Sequence changes in a minibinder against a Bacillota GNAT family acetyltransferase

Target, the acetyltransferase (possibly one domain of it): MIESAKISLNFVKKEPFTGSYKGMRYRLHKGEDEIVTTVWPEPFCYEKTADELKTVKKFELTPEGKEEAVKWLNEEYESHFVRKL

Starting binder, 70 residues: GLNYEFVYDEEAAKYYRKKYGKLIELTDSDGTIYLAKKGNTYAAFLDNYNYALISKKEYKRFKEILNSDD

In silico complex, binder last:
């Protein structure tokens, strides 16, 4: 699981935060007044991945919004990146 | 620009933590990043599971960001 405590909101306000979790790649970056959160499947980086493969959701640029963004990342992982069936 | 990725991989993170040895802990109001360098190579860690191999430019930028949390 991805933990919100390991992702600094202050960092996200200044530079995109990029990571991966078991085949799901993700990025958090500051929009105008929001956290723009993107997920896509490996193996390419954000810039090299076709937009059709990216799923994007926006959250408030607040500590609470960061918690919601990370919750959404984990939901996306469980829903679309785990191949249990 | 920056081109790094914090990869979730406990075995790889353990390997790189051991390879780099000494870590510098940088903490701001809402997060911690551990930085390391060995020769001309650099790494960053969020914890025992998440690592990134980074450039010198990224290493310096991470220090700027986490030291400028005001």
């Amino acid at each position: 699981m991805i933990e919100s405590a390991k992702i600094s909101l202050n960092f996200v306000k200044k530079e995109p935060f990029t990571g991966s979790y078991k085949g799901m790649r993700y990025r958090l970056h500051k929009g105008e007044d929001e956290i723009v959160t993107t997920v896509w499947p490996e193996p390419f980086c954000y810039e090299k991945t076709a937009d059709e493969l990216k799923t994007v959701k926006k959250f408030e640029l607040t500590p609470e919004g960061k918690e919601e963004a990370v919750k959404w990342l984990n939901e996306e992982y469980e829903s679309h990146f785990v191949r249990k069936l | 620009g920056l081109n790094y990725e914090f990869v979730y991989d406990e075995e790889a993170a353990k390997y790189y933590r051991k390879k780099y040895g000494k870590l510098i802990e940088l903490t701001d109001s809402d997060g911690t990043i551990y930085l390391a360098k060995k020769g001309n190579t650099y790494a960053a860690f969020l914890d025992n599971y998440n690592y990134a191999l980074i450039s010198k430019k990224e290493y310096k930028r991470f220090k700027e960001i986490l030291n400028s949390d005001d």

The site comprised a helical region of the target, including K6, N10, F11 and K14, a loop bearing E15, and a strand running from F17 to Y21. The binder's first strand paired with this target strand, while its hydrophobic side chains gathered around target F11 and F17. All structures and mutational effects were predicted computationally, not measured. Each design was made from, and compared with, the working design, meaning the best so far. Residues belong to the binder unless labelled as the target's.

Design 1. F was changed to R at position 6 and F to Y at position 62. In the first strand, F6 had rested on target F17 and formed backbone hydrogen bonds with target T18 and S20; F62, in the second helix, had touched target F11. The design was a far poorer predicted binder and could not be placed reliably on the target. Added charge and polarity probably suited this hydrophobic patch badly.

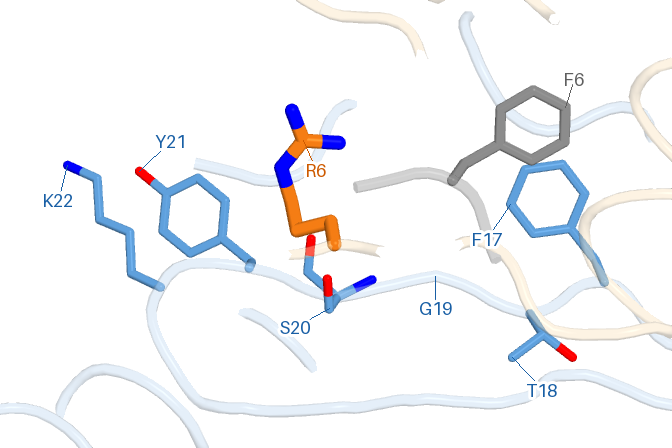
F to R at position 6, overlaid on the earlier pose beside target F17 to K22, with the old side chain gray, the new orange and target residues blue. Each close-up shows one of several predicted models, with close polar atoms joined by dashes; the description keeps to bonds found in a majority of the models.

Design 2. V became I at position 7 and S became K at position 29. Strand residue V7 had grazed target S20, and loop residue S29 had lacked a steady partner. Predicted binding was essentially unchanged, and neither mutation was kept. Both new residues stayed as peripheral as the old ones.

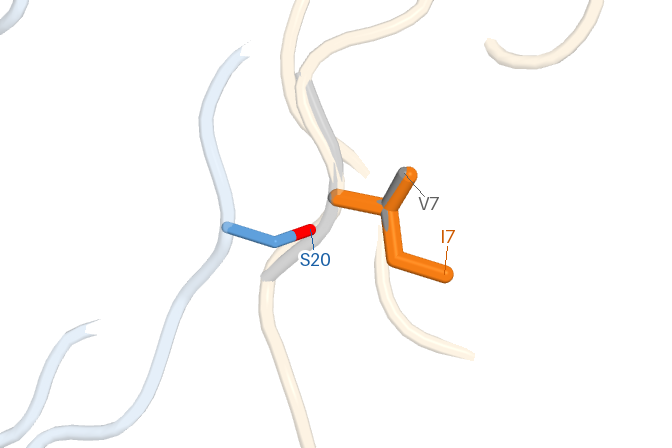
V to I at position 7, beside target S20.

Design 3. The mutations were L to M at position 2, V to I at position 7 and L to M at position 66. Loop residue L2 had lain against target E15, V7 had grazed target S20, and helical L66 had made no lasting contact. This combination outperformed the start in silico and became the working design. M2 and I7 kept the same partners, M66 brushed target S8 and F11, and D28 and I65 gained contacts with target N10. Flexible methionines may have eased the fit, but no mutation was isolated.

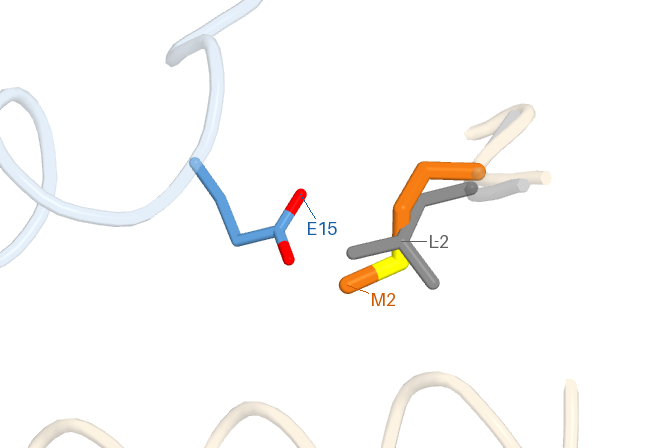
L to M at position 2, beside target E15.

Design 4. M was changed to H at position 2, I to S at position 7 and D to W at position 30. M2 had touched target E15 and I7 had skimmed target S20. Loop residue D30 had sat against target S8 and L9, hydrogen bonding to the backbone of target L9 and N10. The design underperformed severely in silico. H2 left target E15, S7 hydrogen bonded to target S20, and W30 reached target P63 but lacked the backbone bonds. Losing those bonds plausibly contributed.

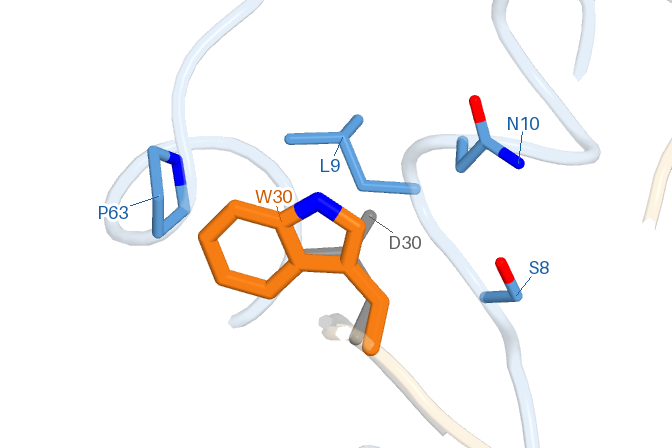
D to W at position 30, with target S8, L9, N10 and P63.

Design 5. D became Y at position 30 and G became L at position 31. D30 had bonded to the target backbone, while G31 had only skirted target A5 and S8. A much poorer predicted binder resulted. L31 met target K6 and S8, but Y30 retained only target S8, D28 lost target N10, and L46 lost target F17. Two bulky residues may have displaced the loop.

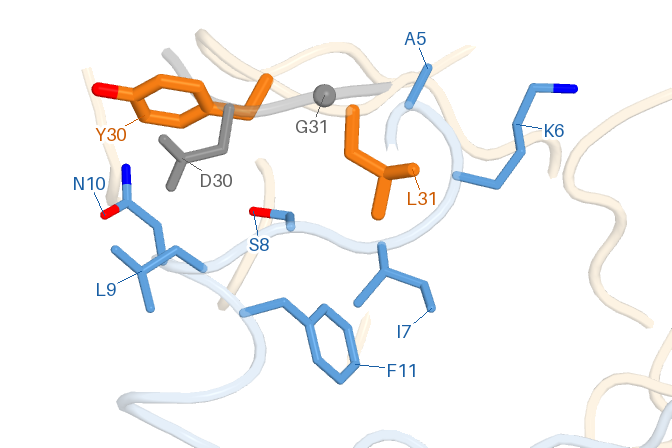
D to Y at position 30 and G to L at position 31, with target A5 to F11.

Design 6. Y was changed to F at position 8 and D to N at position 30. Y8 had paired with the backbone of target S20 and leaned on target Y21 and K22; D30 had held the backbone of target L9 and N10. The design underperformed in silico. F8 preserved the tyrosine's contacts, whereas N30 bonded differently, to target N10 and K66. A carboxylate may accept bonds from the target backbone better than an amide does, although the missing tyrosine hydroxyl could also have mattered.

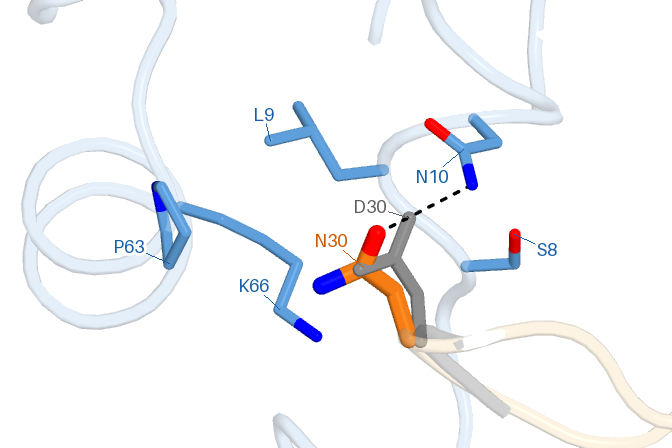
D to N at position 30, with target S8 to N10, P63 and K66.

Design 7. The mutations were M to L at position 2, L to I at position 46 and L to F at position 53. M2 had contacted target E15, strand residue L46 had spanned target K6 and F17, and L53 had lain outside the interface. Predicted binding was far poorer. L2 still met target E15 and F53 found no partner, while I46 kept only target F17. Branching nearer the backbone may have altered its reach, though F53 could have disturbed the fold.

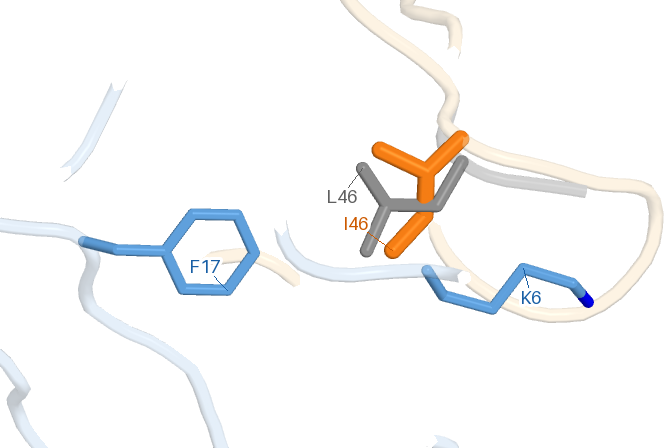
L to I at position 46, with target K6 and F17.

Design 8. S became K at position 29 and G became A at position 31. In this loop, S29 had been free of steady contacts and G31 had just reached target A5 and S8. The pair gave a better predicted binder and was carried forward. A31 settled against target K6 and S8, and K29 grazed target N10. A methyl group may have filled a small gap without the crowding suspected in design 5, although alanine was not tested alone.

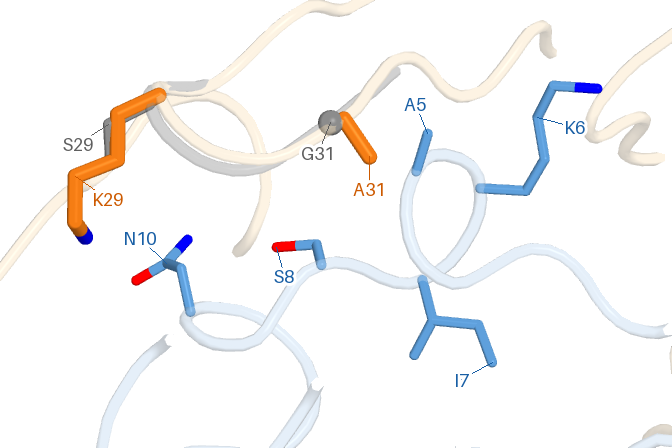
G to A at position 31 and S to K at position 29, with target A5 to S8 and N10.

Design 9. I was changed to Y at position 33 and D to L at position 69. Strand residue I33 had rested on target F11, and D69, near the C terminus, had brushed target N10 and K14. In silico, the design underperformed. Y33 added contacts with target S8 and F17, including a hydrogen bond to the former's backbone, while L69 had no steady partner. These richer contacts did not explain the decline.

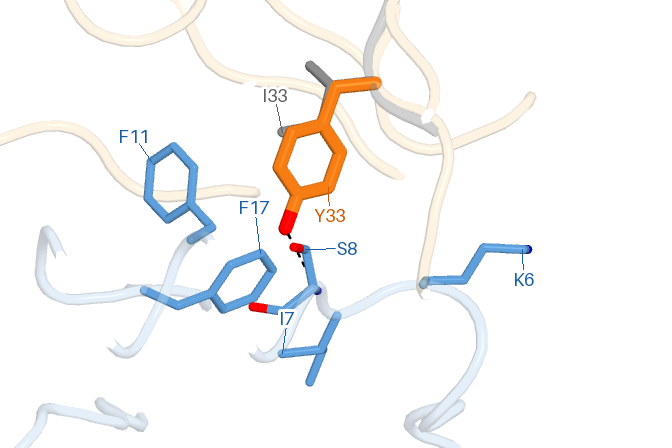
I to Y at position 33, with target K6 to S8, F11 and F17.

Design 10. I became R at position 65 and D became R at position 70. From the second helix, I65 had nestled among target F11, K14 and E15, its backbone bonding to target N10; terminal D70 had skimmed target N10, K13 and K14. This was a far poorer predicted binder, and no dependable arrangement of the complex emerged. The arginines may have sacrificed hydrophobic packing while bringing positive charge toward the target's lysines.

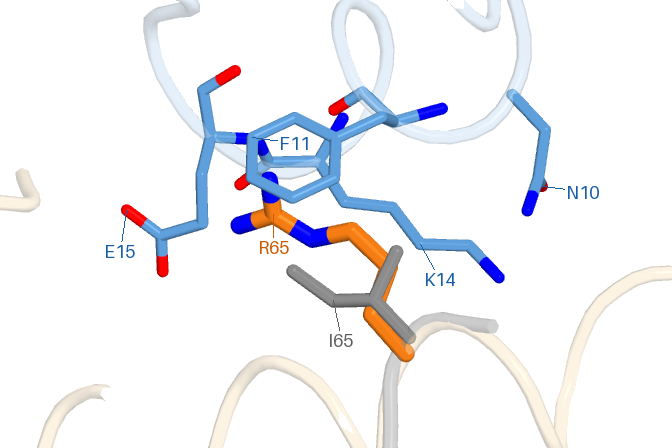
I to R at position 65, overlaid on the earlier pose with target N10, F11, K14 and E15.

Design 11. M was changed to Y at position 2 and K to S at position 29. M2 had lain on target E15, with K29 lightly touching target N10. The result was on a par with the working design in silico and was not adopted. Y2 maintained the contact and S29 had none, suggesting that position 2 tolerated another large side chain and that the lysine added little.

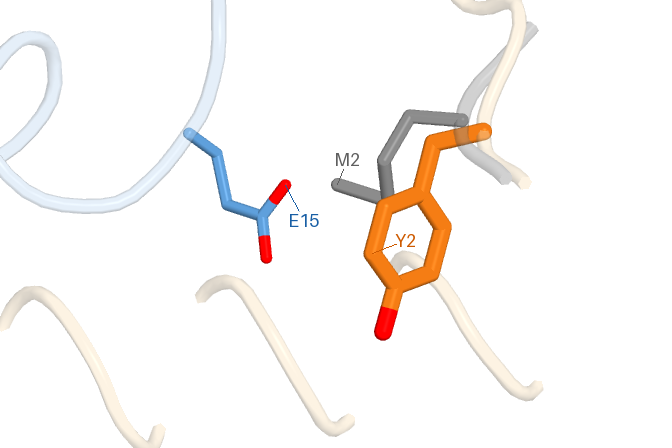
M to Y at position 2, beside target E15.

Design 12. Y became K at position 49, in a loop, and E became D at position 58, in the second helix. Neither old residue had steadily touched the target. The design outperformed the working design in silico and replaced it. The new residues also stayed off the interface, but M2 gained target F11, Y4 bonded to the backbone of target T18, and K29 neared the like-charged target K13. Any benefit was presumably indirect, since the mutated residues offered no contacts to explain it.

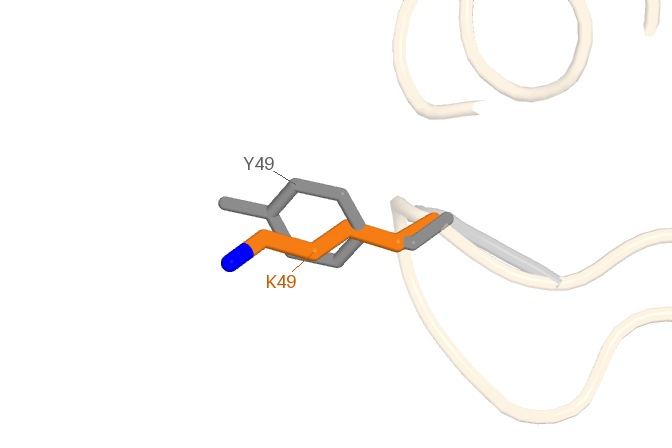
Y to K at position 49, with no target residue near enough to draw.

Design 13. The mutations were Y to N at position 8, L to M at position 46 and R to E at position 61. Y8 had lain along target Y21 and K22, L46 had touched target K6 and F17, and helical R61 had formed a salt bridge with target E15. The design underperformed by a wide margin in silico. N8 kept the strand pairing and M46 both partners, but E61 faced target E15 with the same charge, and I33 lost target F11. Repulsion in place of attraction was a likely contributor.

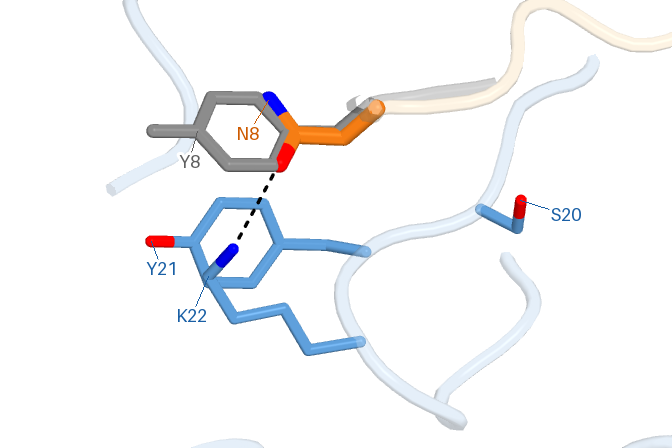
Y to N at position 8, with target S20, Y21 and K22.

Design 14. Y became I at position 4, E became I at position 5 and S became Y at position 68, all in loops. Y4 had covered target F11, F17 and T18 and bonded to the backbone of target P16 and T18. E5 had formed a hydrogen bond with target S20 and a salt bridge with target R25, and S68 had bonded to target K14. Predicted binding was much poorer. I4 scarcely reached target T18, I5 offered only packing, and Y68 disengaged. The combined loss of aromatic and polar contacts probably mattered.

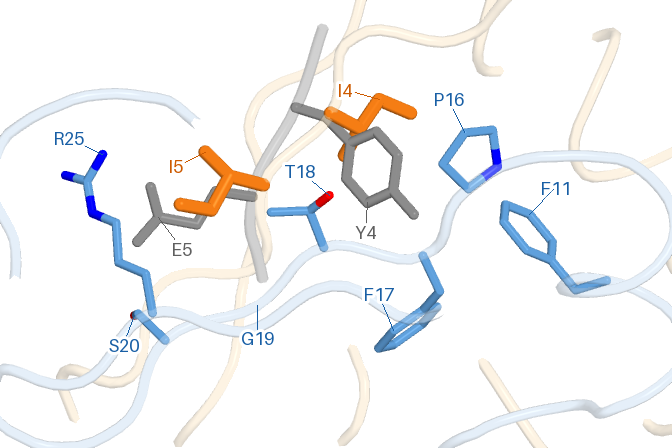
Y to I at position 4 and E to I at position 5, with target F11, P16 to S20 and R25.

Design 15. I was changed to V at position 7 and K to T at position 49. I7 had grazed target S20, and K49 had stood clear of the target. The design performed comparably in silico, leaving the working design in place. V7 and T49 were similarly detached, consistent with tolerance at both positions.

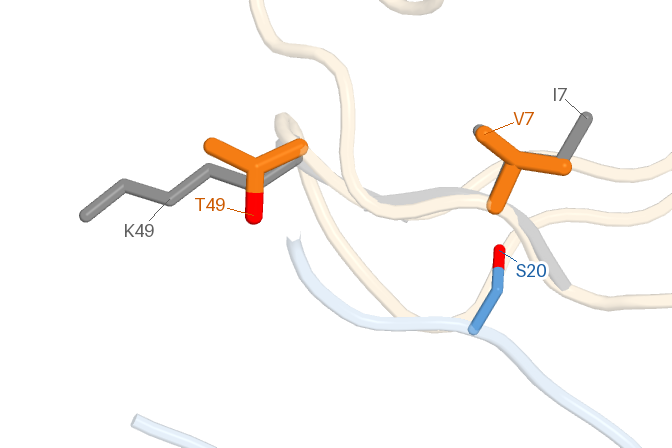
I to V at position 7 and K to T at position 49, with target S20.

Design 16. E became A at position 5 and D became E at position 28. E5 had engaged target G19, S20 and R25, while loop residue D28 had hydrogen bonded to target S8 and N10. The outcome was a far poorer predicted binder whose placement was too uncertain to assign contacts. Alanine could not supply the salt bridge, and the longer glutamate may have misaligned the loop's hydrogen bonds.

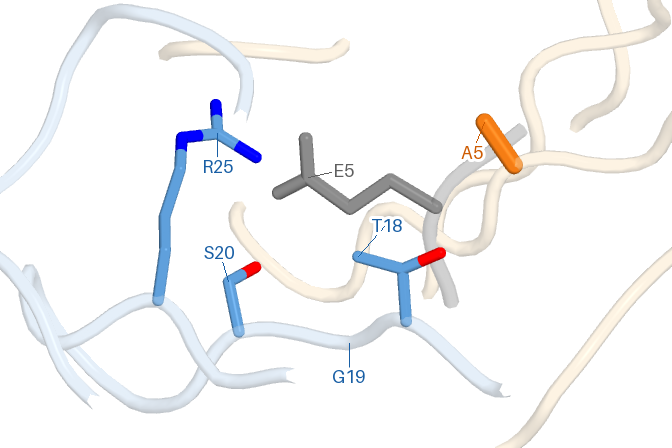
E to A at position 5, with target T18, G19, S20 and R25.

Design 12 was the best overall and a far better predicted binder than the start. It carried M2, I7 and M66 from design 3, K29 and A31 from design 8, and its own K49 and D58.

Final binder: GMNYEFIYDEEAAKYYRKKYGKLIELTDKDATIYLAKKGNTYAAFLDNKNYALISKKDYKRFKEIMNSDD

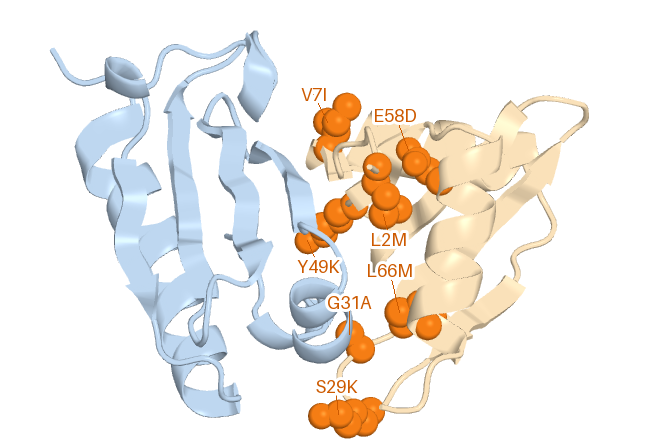
The final complex, with the target pale blue, the binder pale orange and side chains differing from the start as orange spheres.

Overall, the predictions favored a hydrophobic cover over target F11 and F17, built from aromatic Y4, F6 and F62 and nonpolar M2, I33, L46 and I65, beside backbone pairing through positions 6 and 8. Around it they favored complementary charges: E5 for target R25, D47 for target K6 and R61 for target E15. The loop facing target S8 to N10 fared best with short hydrogen bond acceptors, D28 and D30, and a small alanine at position 31. Positions 7, 29 and 49 appeared permissive. Because mutations always came in groups, individual preferences remained inferences, but the predictions disfavored designs that put charge into the hydrophobic patch, enlarged positions 28, 30 or 33, or removed or reversed a salt-bridging charge.